# Shaping a helical minibinder for the GTP pyrophosphokinase Rsh

The target is Rsh, a GTP pyrophosphokinase from Gemmataceae, or possibly one domain of it. The binding site combines short helices with neighboring loops, and its hydrophobic side chains lie among charged ones, many of them acidic.

Target sequence: MPFEAAALAARAHQHQKRKDNQTPYVSHVFRVCLVVRHTFGFDDPKMLAAALLHDTIEDTTIDCDDIIERFGADVAKWVAALTKDMRLPHDEREAVYAKELATADWQVKALKLADLYDNLSDSKHLSPGGRRKTAGKARFYLDAIRQALPDQIRPALALVEQRLTELERSLTP

Starting binder, 67 residues: SQLERYRRRVERYTRRVAEYRRQIEEFERNGGRGDPEQDYLDRIMLRWYTRRADYLRMEIRELERQQ

Predicted complex (target, then binder):
């Protein structure tokens, strides 16, 4: 399951770059998968596949039918829950997404925490303004995720908060 | 063509929306006695297909203006 998800993610993101315009975007989803498995300690193959695929619906031409057929309903529902409503203007889009995260299943919250962990950890190439924006977005999503926080992801939340604090500390003179 | 591919996707997604809507309505008529995990999935899929179909309609309109 995760190996096939890695191959699909590589094809789906093959022309996409990170904000540095150099690093292939697929490196982000590989690191998110590693965060789920090794940093957070979740070994469910479905969660690992969802980590690899979490941006494919939003960023590529892959749809939920493709994911259901290849990986099953659980992977599809988690990836769909991580997909933003692109119909909306930016601020409304973010507010709706955060509200949906607040009531999401623990697997969705864990996957988003892994995404945040990677973004916070992989921020040294950004300007100080970019790092401040990254920290602000992370705090915004963490405030949503901690609502009715499932017990099994409390350690993962703490690790992300520690990474956020480290980034914020680096921004003060 | 890209326009024709998008139109076919919108048709498919519209049918998916109708299907998921009917399943949700059936769950509600049954007083919530059906499978709650399936109902949760249906609501997520309904939301996604609705949002994606609307977004593709916006893209189709833009492509039609460029022709």
């Amino acid at each position: 399951m995760p190996f096939e998800a890695a191959a699909l993610a590589a094809r789906a993101h093959q022309h996409q770059k990170r904000k540095d315009n150099q690093t292939p975007y697929v490196s982000h989803v590989f690191r998110v998968c590693l965060v789920v498995r090794h940093t957070f300690g979740f070994d469910d193959p479905k969660m690992l596949a969802a980590a690899l695929l979490h941006d494919t619906i939003e960023d590529t031409t892959i749809d939920c039918d493709d994911i259901i057929e290849r990986f099953g309903a659980d992977v599809a529902k988690w990836v769909a829950a991580l997909t933003k409503d692109m119909r909306l203007p930016h601020d409304e889009r973010e507010a709706v997404y955060a509200k949906e995260l607040a009531t999401a299943d623990w697997q969705v919250k864990a996957l988003k925490l892994a995404d945040l962990y990677d973004n916070l950890s992989d921020s040294k190439h950004l300007s100080p303004g970019g790092r401040r924006k990254t920290a602000g977005k992370a705090r915004f999503y963490l405030d949503a995720i901690r609502q009715a926080l499932p017990d099994q992801i409390r350690p993962a939340l703490a690790l992300v908060e520690q990474r956020l604090t480290e980034l914020e500390r680096s921004l003060t003179p | 063509s890209q326009l024709e591919r998008y139109r076919r996707r919108v048709e498919r997604y519209t049918r998916r929306v109708a299907e998921y809507r009917r399943q949700i309505e059936e769950f509600e008529r049954n007083g919530g006695r059906g499978d709650p995990e399936q109902d949760y999935l249906d609501r997520i899929m309904l939301r996604w297909y609705t949002r994606r179909a609307d977004y593709l309609r916006m893209e189709i309109r833009e492509l039609e203006r460029q022709q």

The binder's first helix faces target Asp63 and Asp65. Its second runs across target Lys77, Cys64 and Ala80 toward Asp85, Arg87 and Glu100.

Every structure here, and every gain, loss or tie, is a computational estimate rather than a measurement. Each candidate makes two mutations in the binder and is compared with the best design so far, so neither mutation is tested alone.

## 1. Glu37 to Met, Tyr49 to Arg

Problem: Does this candidate outperform the starting design?

Solution: No, it is predicted to underperform, and has no reliable pose. Glu37 had no steady contact, but Tyr49 packed against target Cys64 and Asp65 and hydrogen-bonded to the latter. Arginine's favorable charge may not make up for losing the ring.

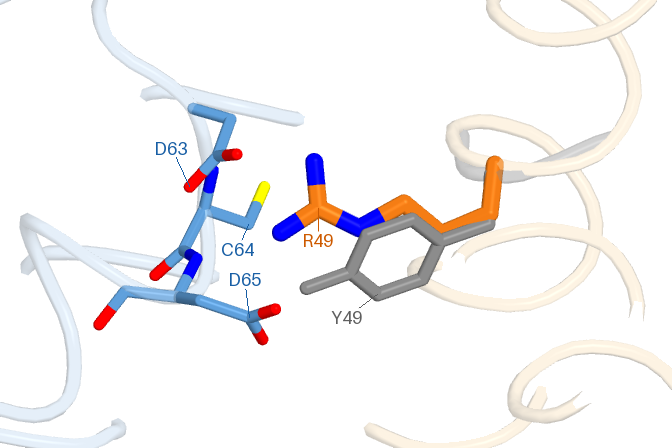
Tyr49 to Arg, overlaid on the earlier pose, with the old side chain gray, the new one orange and target Asp63, Cys64 and Asp65 blue. Each close-up shows one of several predicted models, with close polar atoms joined by dashes; a bond that most other predictions lack is treated as absent in the text.

## 2. Leu41 to His, Tyr49 to Asn

Problem: Keep, cut or indifferent?

Solution: Cut; predicted binding worsens, and the placement is uncertain. Leu41 rested against target Lys77, and histidine is more polar. Asparagine can hydrogen-bond but lacks tyrosine's reach and surface, so both mutations may cost packing.

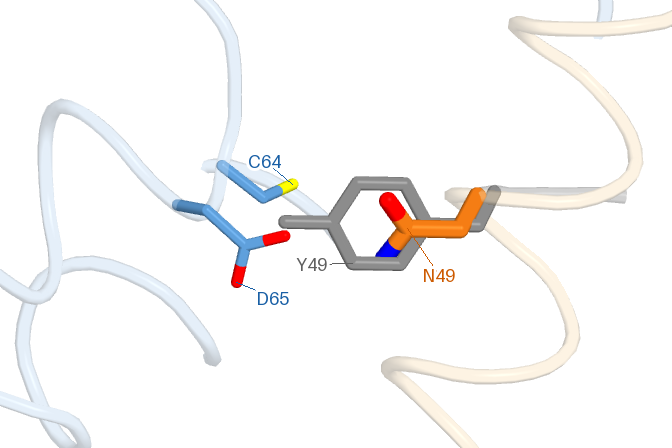
Tyr49 to Asn, beside target Cys64 and Asp65.

## 3. Tyr13 to Lys, Tyr55 to Arg

Problem: Do these mutations disrupt association?

Solution: Yes, in the model, which finds no convincing pose. Tyr13 hydrogen-bonded to target Asp63, and Tyr55 packed against target Met86. Lysine could pair with the aspartate, but arginine is probably a poorer partner for methionine than an aromatic ring.

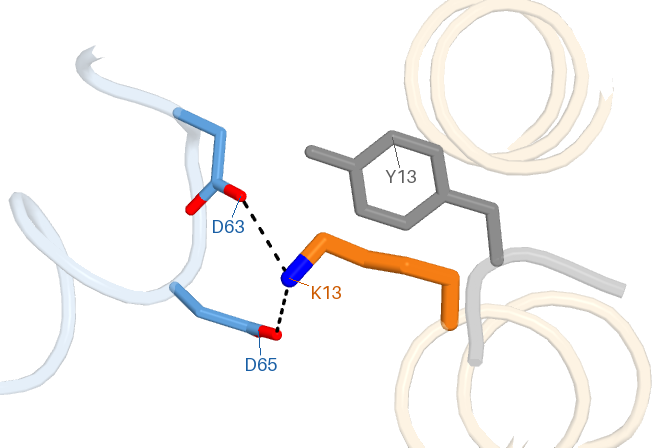
Tyr13 to Lys, beside target Asp63 and Asp65.

## 4. Glu37 to Phe, Arg51 to Glu

Problem: What is the effect on binding?

Solution: Negative, and strongly so in the prediction, with no dependable pose. Glu37 had no lasting partner, whereas Arg51 formed salt bridges with target Asp85 and Glu100. Reversing its charge likely turns those attractions into repulsion.

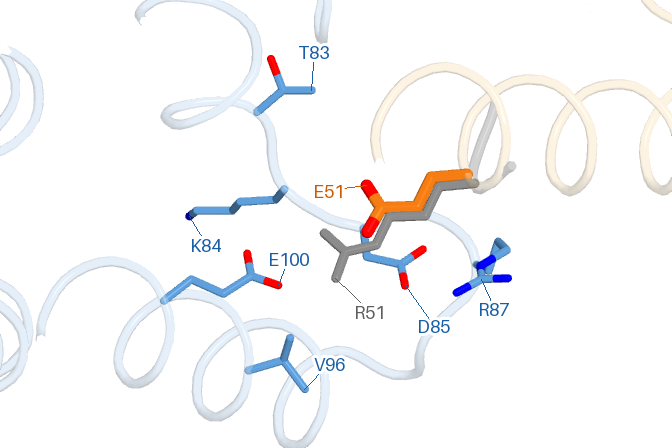
Arg51 to Glu, overlaid on the earlier pose near target Asp85, Arg87 and Glu100.

## 5. Arg16 to Met, Met45 to Ile

Problem: Which way does affinity shift?

Solution: Neither way; predicted affinity is about the same. Met16 gives up the salt bridge to target Asp65. Position 45 moves its packing from target Lys77 to Cys64 and Ile68, and binder Leu41 picks up target Ala73. Hydrophobic contact may offset the lost charge pair. The starting design stays.

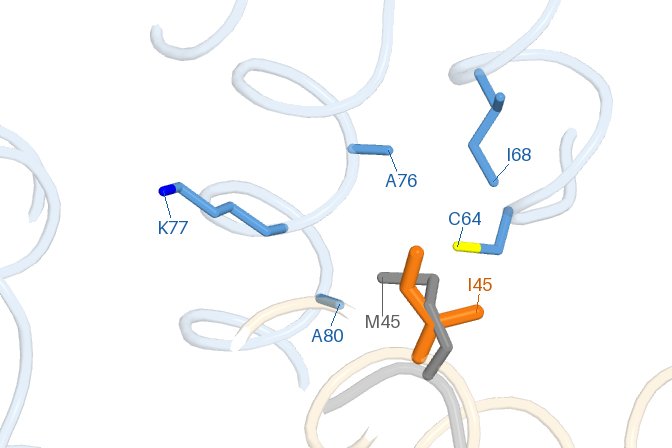
Met45 to Ile, among target Cys64, Ile68 and Lys77.

## 6. Arg16 to Glu, Arg52 to Lys

Problem: Keep or toss?

Solution: Toss; computed binding worsens, and the pose is in doubt. Glu16 puts a negative charge where arginine paired with target Asp65, a plausible source of repulsion. Arg52 only grazed target Ile57 and Thr60, so its contacts say little about lysine's role.

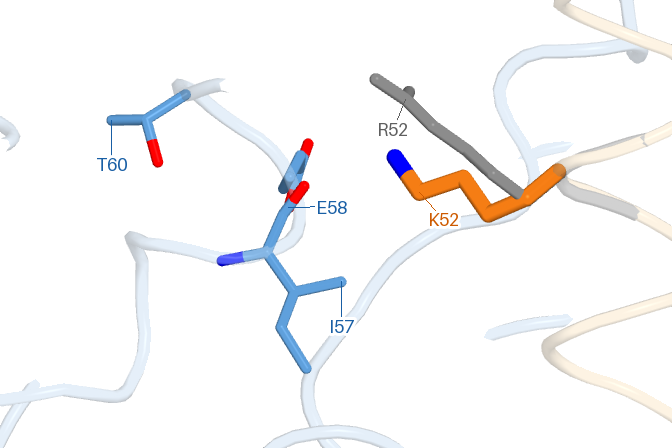
Arg52 to Lys, overlaid on the earlier pose near target Ile57, Glu58 and Thr60.

## 7. Tyr13 to Arg, Leu41 to Ile

Problem: Does this pair beat the best design so far?

Solution: No, predicted performance is on par, and neither mutation is kept. Arg13 replaces a hydrogen bond to target Asp63 with a salt bridge, while position 41 trades target Lys77 for Ala73. Binder Glu37 also comes near the like-charged target Asp74. These look like roughly even exchanges.

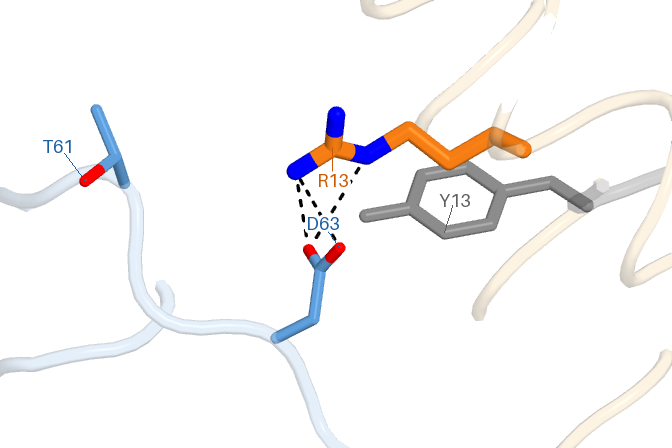
Tyr13 to Arg, beside target Thr61 and Asp63.

## 8. Tyr20 to Phe, Asp54 to Val

Problem: What's the call: keep, cut or indifferent?

Solution: Cut; binding is expected to weaken, and no clear pose emerges. Tyr20 only brushed target Ile68, but Asp54 packed against target Arg87 and formed a salt bridge with it. Valine cannot supply that charge and is also less suited to a helix.

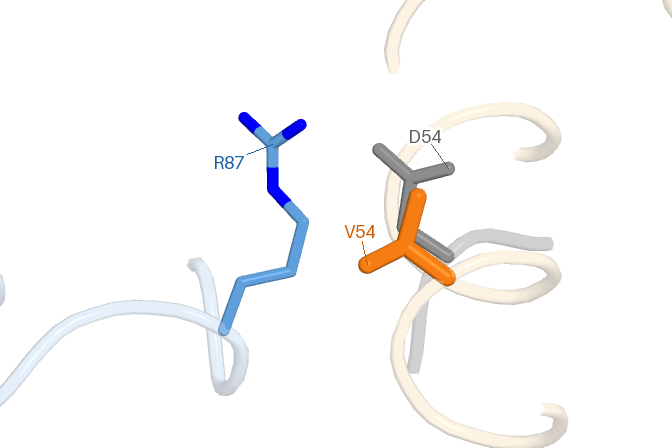
Asp54 to Val, beside target Arg87.

## 9. Leu41 to Phe, Arg51 to Asn

Problem: Is association disrupted by this pair?

Solution: No, it is predicted to be greatly promoted. Phe41 spans target Ile68, Ala73 and Lys77, where leucine packed only on the lysine, and binder Met45 gains target Ala76. Asn51 loses the salt bridges to target Asp85 and Glu100, but hydrogen-bonds to and packs against Asp85 and Arg87, with no like charge beside the latter. Either mutation could be responsible, and both carry forward.

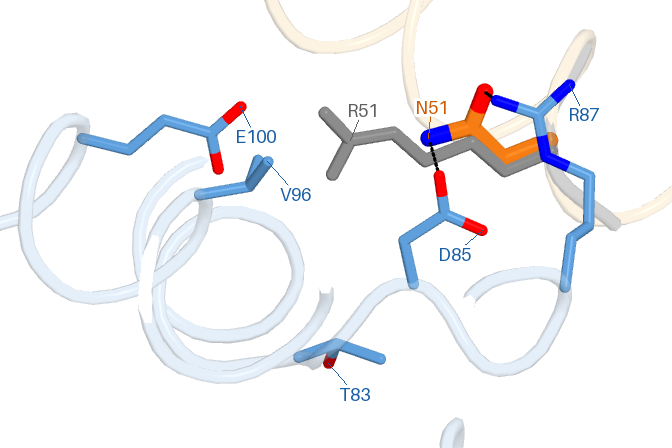
Arg51 to Asn, among target Asp85, Arg87 and Glu100.

## 10. Arg16 to Tyr, Trp48 to His

Problem: What verdict describes the effect on binding?

Solution: Positive, by prediction, and both mutations are kept. Tyr16 replaces the salt bridge to target Asp65 with a hydrogen bond and packing. His48 retains tryptophan's packing on target Ile57, Cys64 and Ala80, lets go of Thr83, and hydrogen-bonds to Asp63. A smaller polar ring seems to suit a hydrophobic patch with an acidic edge.

Neighbors adjust too. Binder Arg52 takes over the salt bridge to target Asp63 from binder Arg12, Met45 leaves target Ala76, and Tyr49 loses its side-chain hydrogen bond to target Asp65.

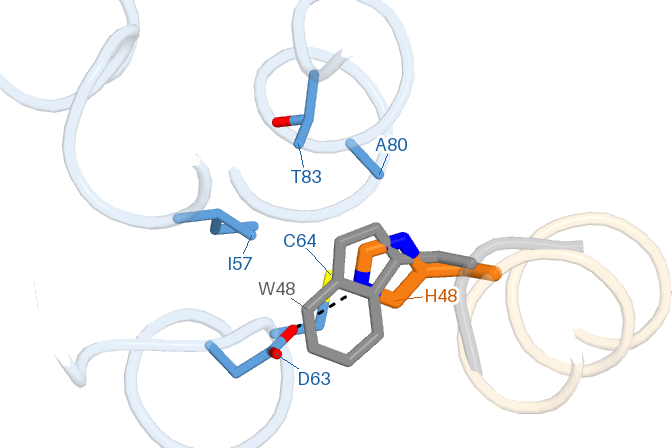
Trp48 to His, among target Ile57, Asp63, Cys64 and Ala80.

## 11. Arg47 to Thr, Arg52 to Asn

Problem: In which direction does affinity move?

Solution: Downward; it likely drops steeply, and the binder cannot be placed reliably. Arg47 paired with target Glu100, while Arg52 paired with target Asp63 and hydrogen-bonded to the Ile57 backbone. The short, neutral replacements can preserve neither salt bridge.

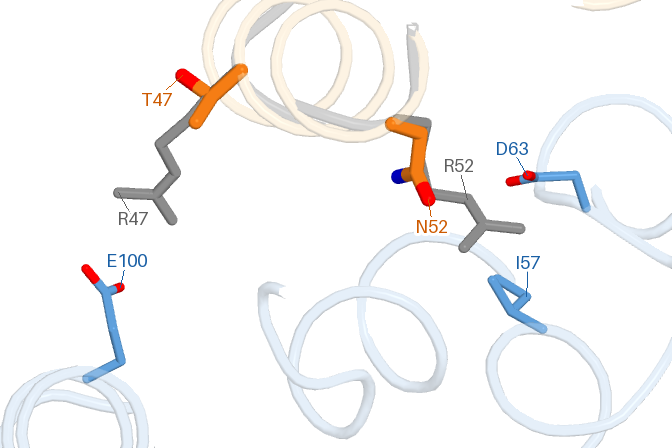
Arg52 to Asn and Arg47 to Thr, overlaid on the earlier pose near target Ile57, Asp63 and Glu100.

## 12. Phe41 to Trp, Tyr49 to His

Problem: Binding-wise, keep or toss?

Solution: Toss; modelled binding is far worse, and the binder shifts. Trp41 leaves target Ile68 and Ala73, keeps Lys77, and reaches Trp78 and Asp105. His49 loses tyrosine's hydrogen bond to the target Asp65 backbone and scarcely meets Cys64.

Binder Arg9 and Tyr13 find new contacts, but Tyr16 loses target Asp65, Ile44 loses target Lys77, and Glu37 approaches the like-charged target Asp105. Tryptophan may be too bulky for the earlier fit, or histidine too short to hold it.

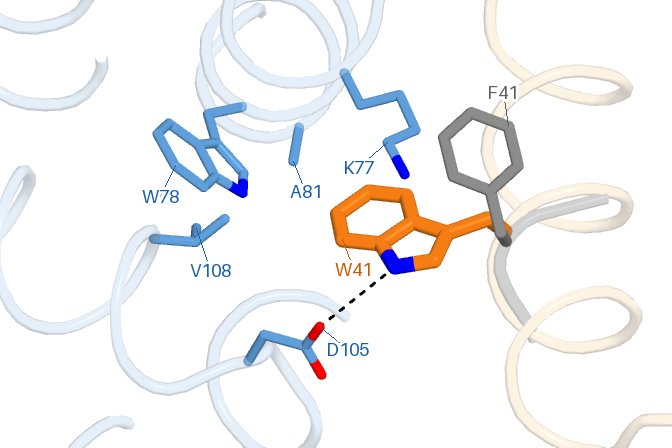
Phe41 to Trp, with the old binder overlaid on the new pose near target Lys77, Trp78 and Asp105.

## 13. Tyr40 to Met, Arg52 to Trp

Problem: Does this candidate outperform the best design so far?

Solution: No, it is predicted to fall far short. Met40 loses tyrosine's light touch on target Lys77 and Asp105. Trp52 packs against target Ile57, Thr83 and Met86 but gives up arginine's salt bridge and backbone hydrogen bond.

Around target Asp63 and Asp65, binder Tyr13 and Tyr16 lose their hydrogen bonds, Arg12 switches from Asp65 to Asp63, and Tyr20 and Tyr49 gain contacts. The added packing apparently cannot repay the disturbed polar network.

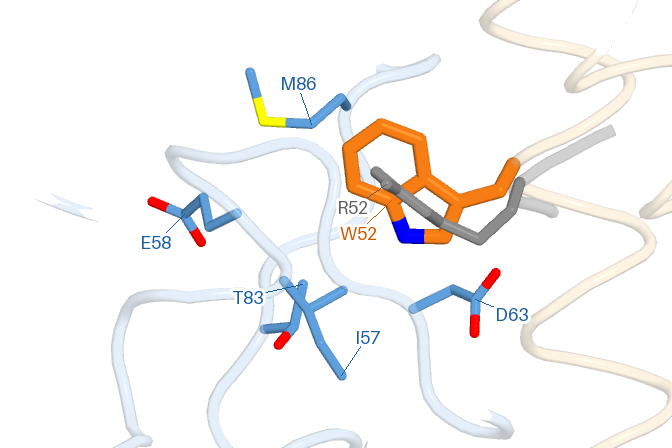
Arg52 to Trp, among target Ile57, Asp63, Thr83 and Met86.

## 14. Tyr20 to Trp, Arg52 to His

Problem: Would you keep, cut or shrug at this pair?

Solution: Cut; predicted binding is much weaker, with no trustworthy pose. Trp20 adds bulk at a position that only skimmed target Ile68. Histidine is shorter than arginine and mostly neutral, so it probably cannot sustain the links to target Asp63 and Ile57.

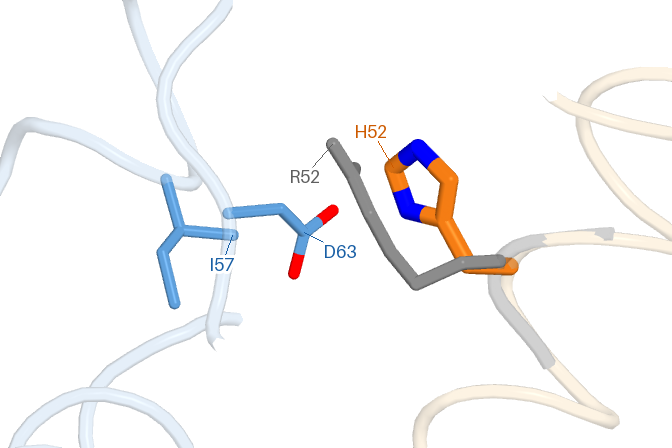
Arg52 to His, overlaid on the earlier pose near target Ile57 and Asp63.

## 15. Arg9 to Lys, Asp54 to Thr

Problem: Does this pair disrupt the complex?

Solution: Yes, severely in the model, leaving the pose unresolved. Arg9 by now makes only slight contact with target Thr61, and lysine preserves its charge. The likelier cause is Thr54, which, like valine earlier, cannot form the salt bridge to target Arg87.

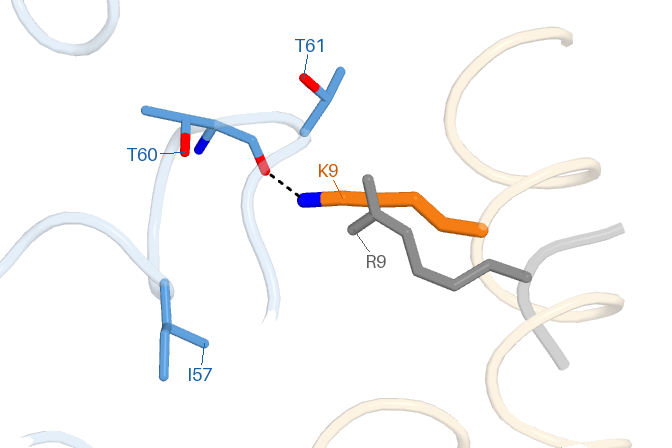
Arg9 to Lys, near target Ile57, Thr60 and Thr61.

## 16. Phe41 to Gln, Arg47 to His

Problem: How is binding affected?

Solution: Negatively; the predicted loss is large and the placement unreliable. Glutamine removes the hydrophobic ring from target Ile68, Ala73 and Lys77. Histidine probably lacks the reach and charge to replace Arg47's salt bridge to target Glu100.

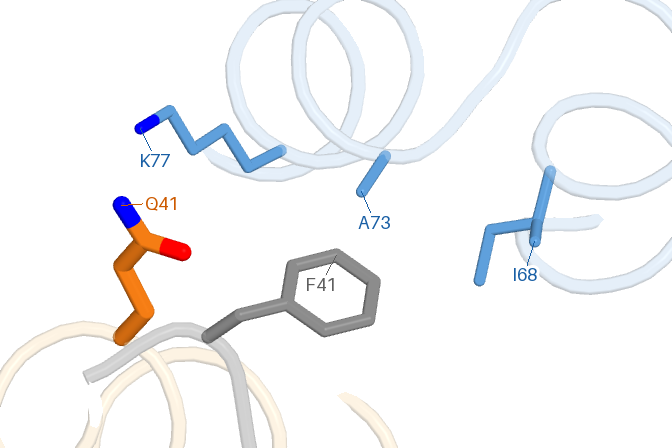
Phe41 to Gln, beside target Ile68, Ala73 and Lys77.

## 17. His48 to Asn, Asp54 to Glu

Problem: Where does affinity go?

Solution: Downward; a sharp drop is expected, and no firm pose is found. Asparagine might mimic histidine's hydrogen bond to target Asp63, but has no ring to pack against Ile57, Cys64 and Ala80. Glu54 keeps the charge facing target Arg87, which makes position 48 the stronger suspect.

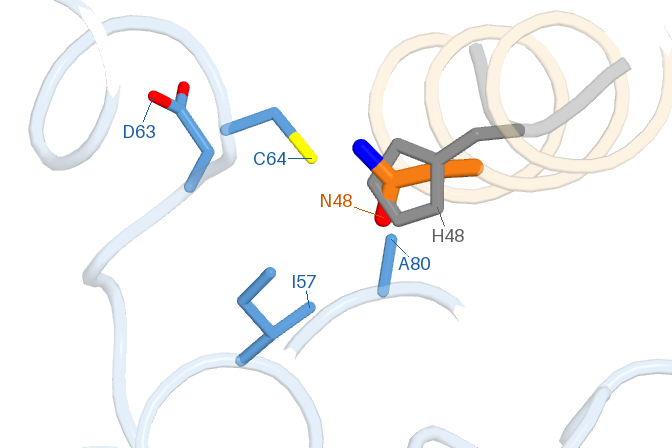
His48 to Asn, among target Ile57, Asp63, Cys64 and Ala80.

## 18. Asn51 to Arg, Asp54 to Glu

Problem: Keep these mutations or toss them?

Solution: Keep; predicted binding improves, and both carry forward. Asn51 had been hydrogen-bonding to and packing against target Arg87. Arginine restores the salt bridges to target Asp85 and Glu100 and packs on Asp85 and Arg87, despite sharing the latter's charge. Glu54 retains aspartate's packing and salt bridge with target Arg87, perhaps easing that repulsion.

In hindsight, this suggests that Phe41 drove the gain in candidate 9 and Asn48 the loss in candidate 17, though neither was isolated.

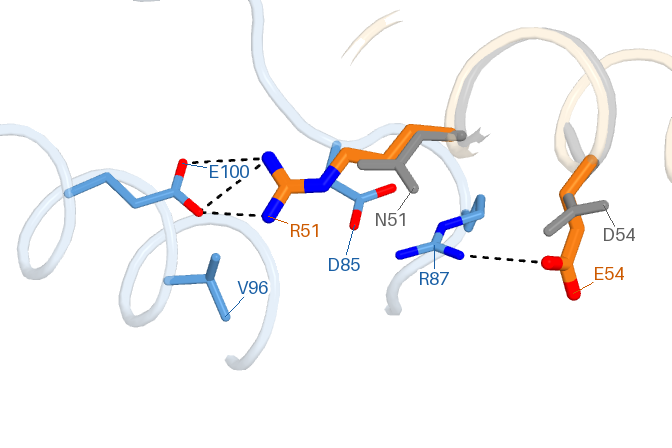
Asn51 to Arg and Asp54 to Glu, near target Asp85, Arg87 and Glu100.

## 19. Arg12 to Ser, Arg51 to Leu

Problem: Does this pair improve on the best design so far?

Solution: No, it is computed to be far worse, without a credible pose. Serine removes the salt bridge to target Asp65. Leucine removes those to target Asp85 and Glu100 and puts a nonpolar group among charges, which is probably costly too.

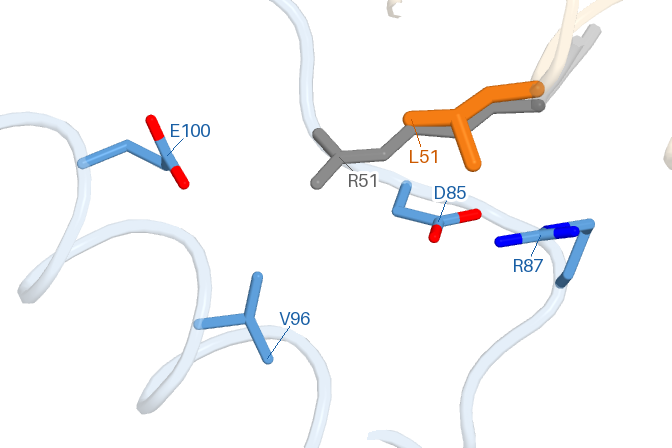
Arg51 to Leu, among target Asp85, Arg87 and Glu100.

## What this target wants from a binder

Candidate 18 is the overall best, predicted to bind far better than the start and modelled with a confident interface. It carries Tyr16, Phe41, His48 and Glu54, with position 51 back at its original arginine.

Final sequence: SQLERYRRRVERYTRYVAEYRRQIEEFERNGGRGDPEQDYFDRIMLRHYTRRAEYLRMEIRELERQQ

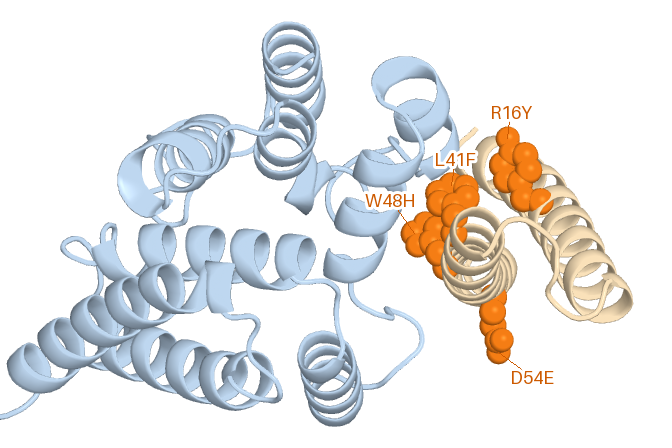
The final complex, with the target pale blue, the binder pale orange and side chains that differ from the start as orange spheres.

In the middle of the interface, the predictions favor well-sized rings: binder Phe41 over target Ile68, Ala73 and Lys77, His48 over target Ile57, Cys64 and Ala80, and Tyr49 against target Cys64. Binder Ile44 and Met45 add packing on target Lys77.

For the target's acids, they favor positive charges and hydrogen-bond donors. Binder Tyr13, His48 and Arg52 engage target Asp63, while Arg12 and Tyr16 engage target Asp65. Binder Arg47 and Arg51 pair with target Glu100, and Arg51 also with Asp85. Target Arg87 calls for an acid at binder position 54, flanked by packing from Tyr55 and Met58.

With the caution that mutations always came in pairs, the predictions argue against acids at binder positions 16 and 51, leucine at 51, a neutral residue at 54, and polar or oversized side chains at 41. They also favor keeping a ring at 48 and leaving Arg47, Tyr49 and Arg52 in place.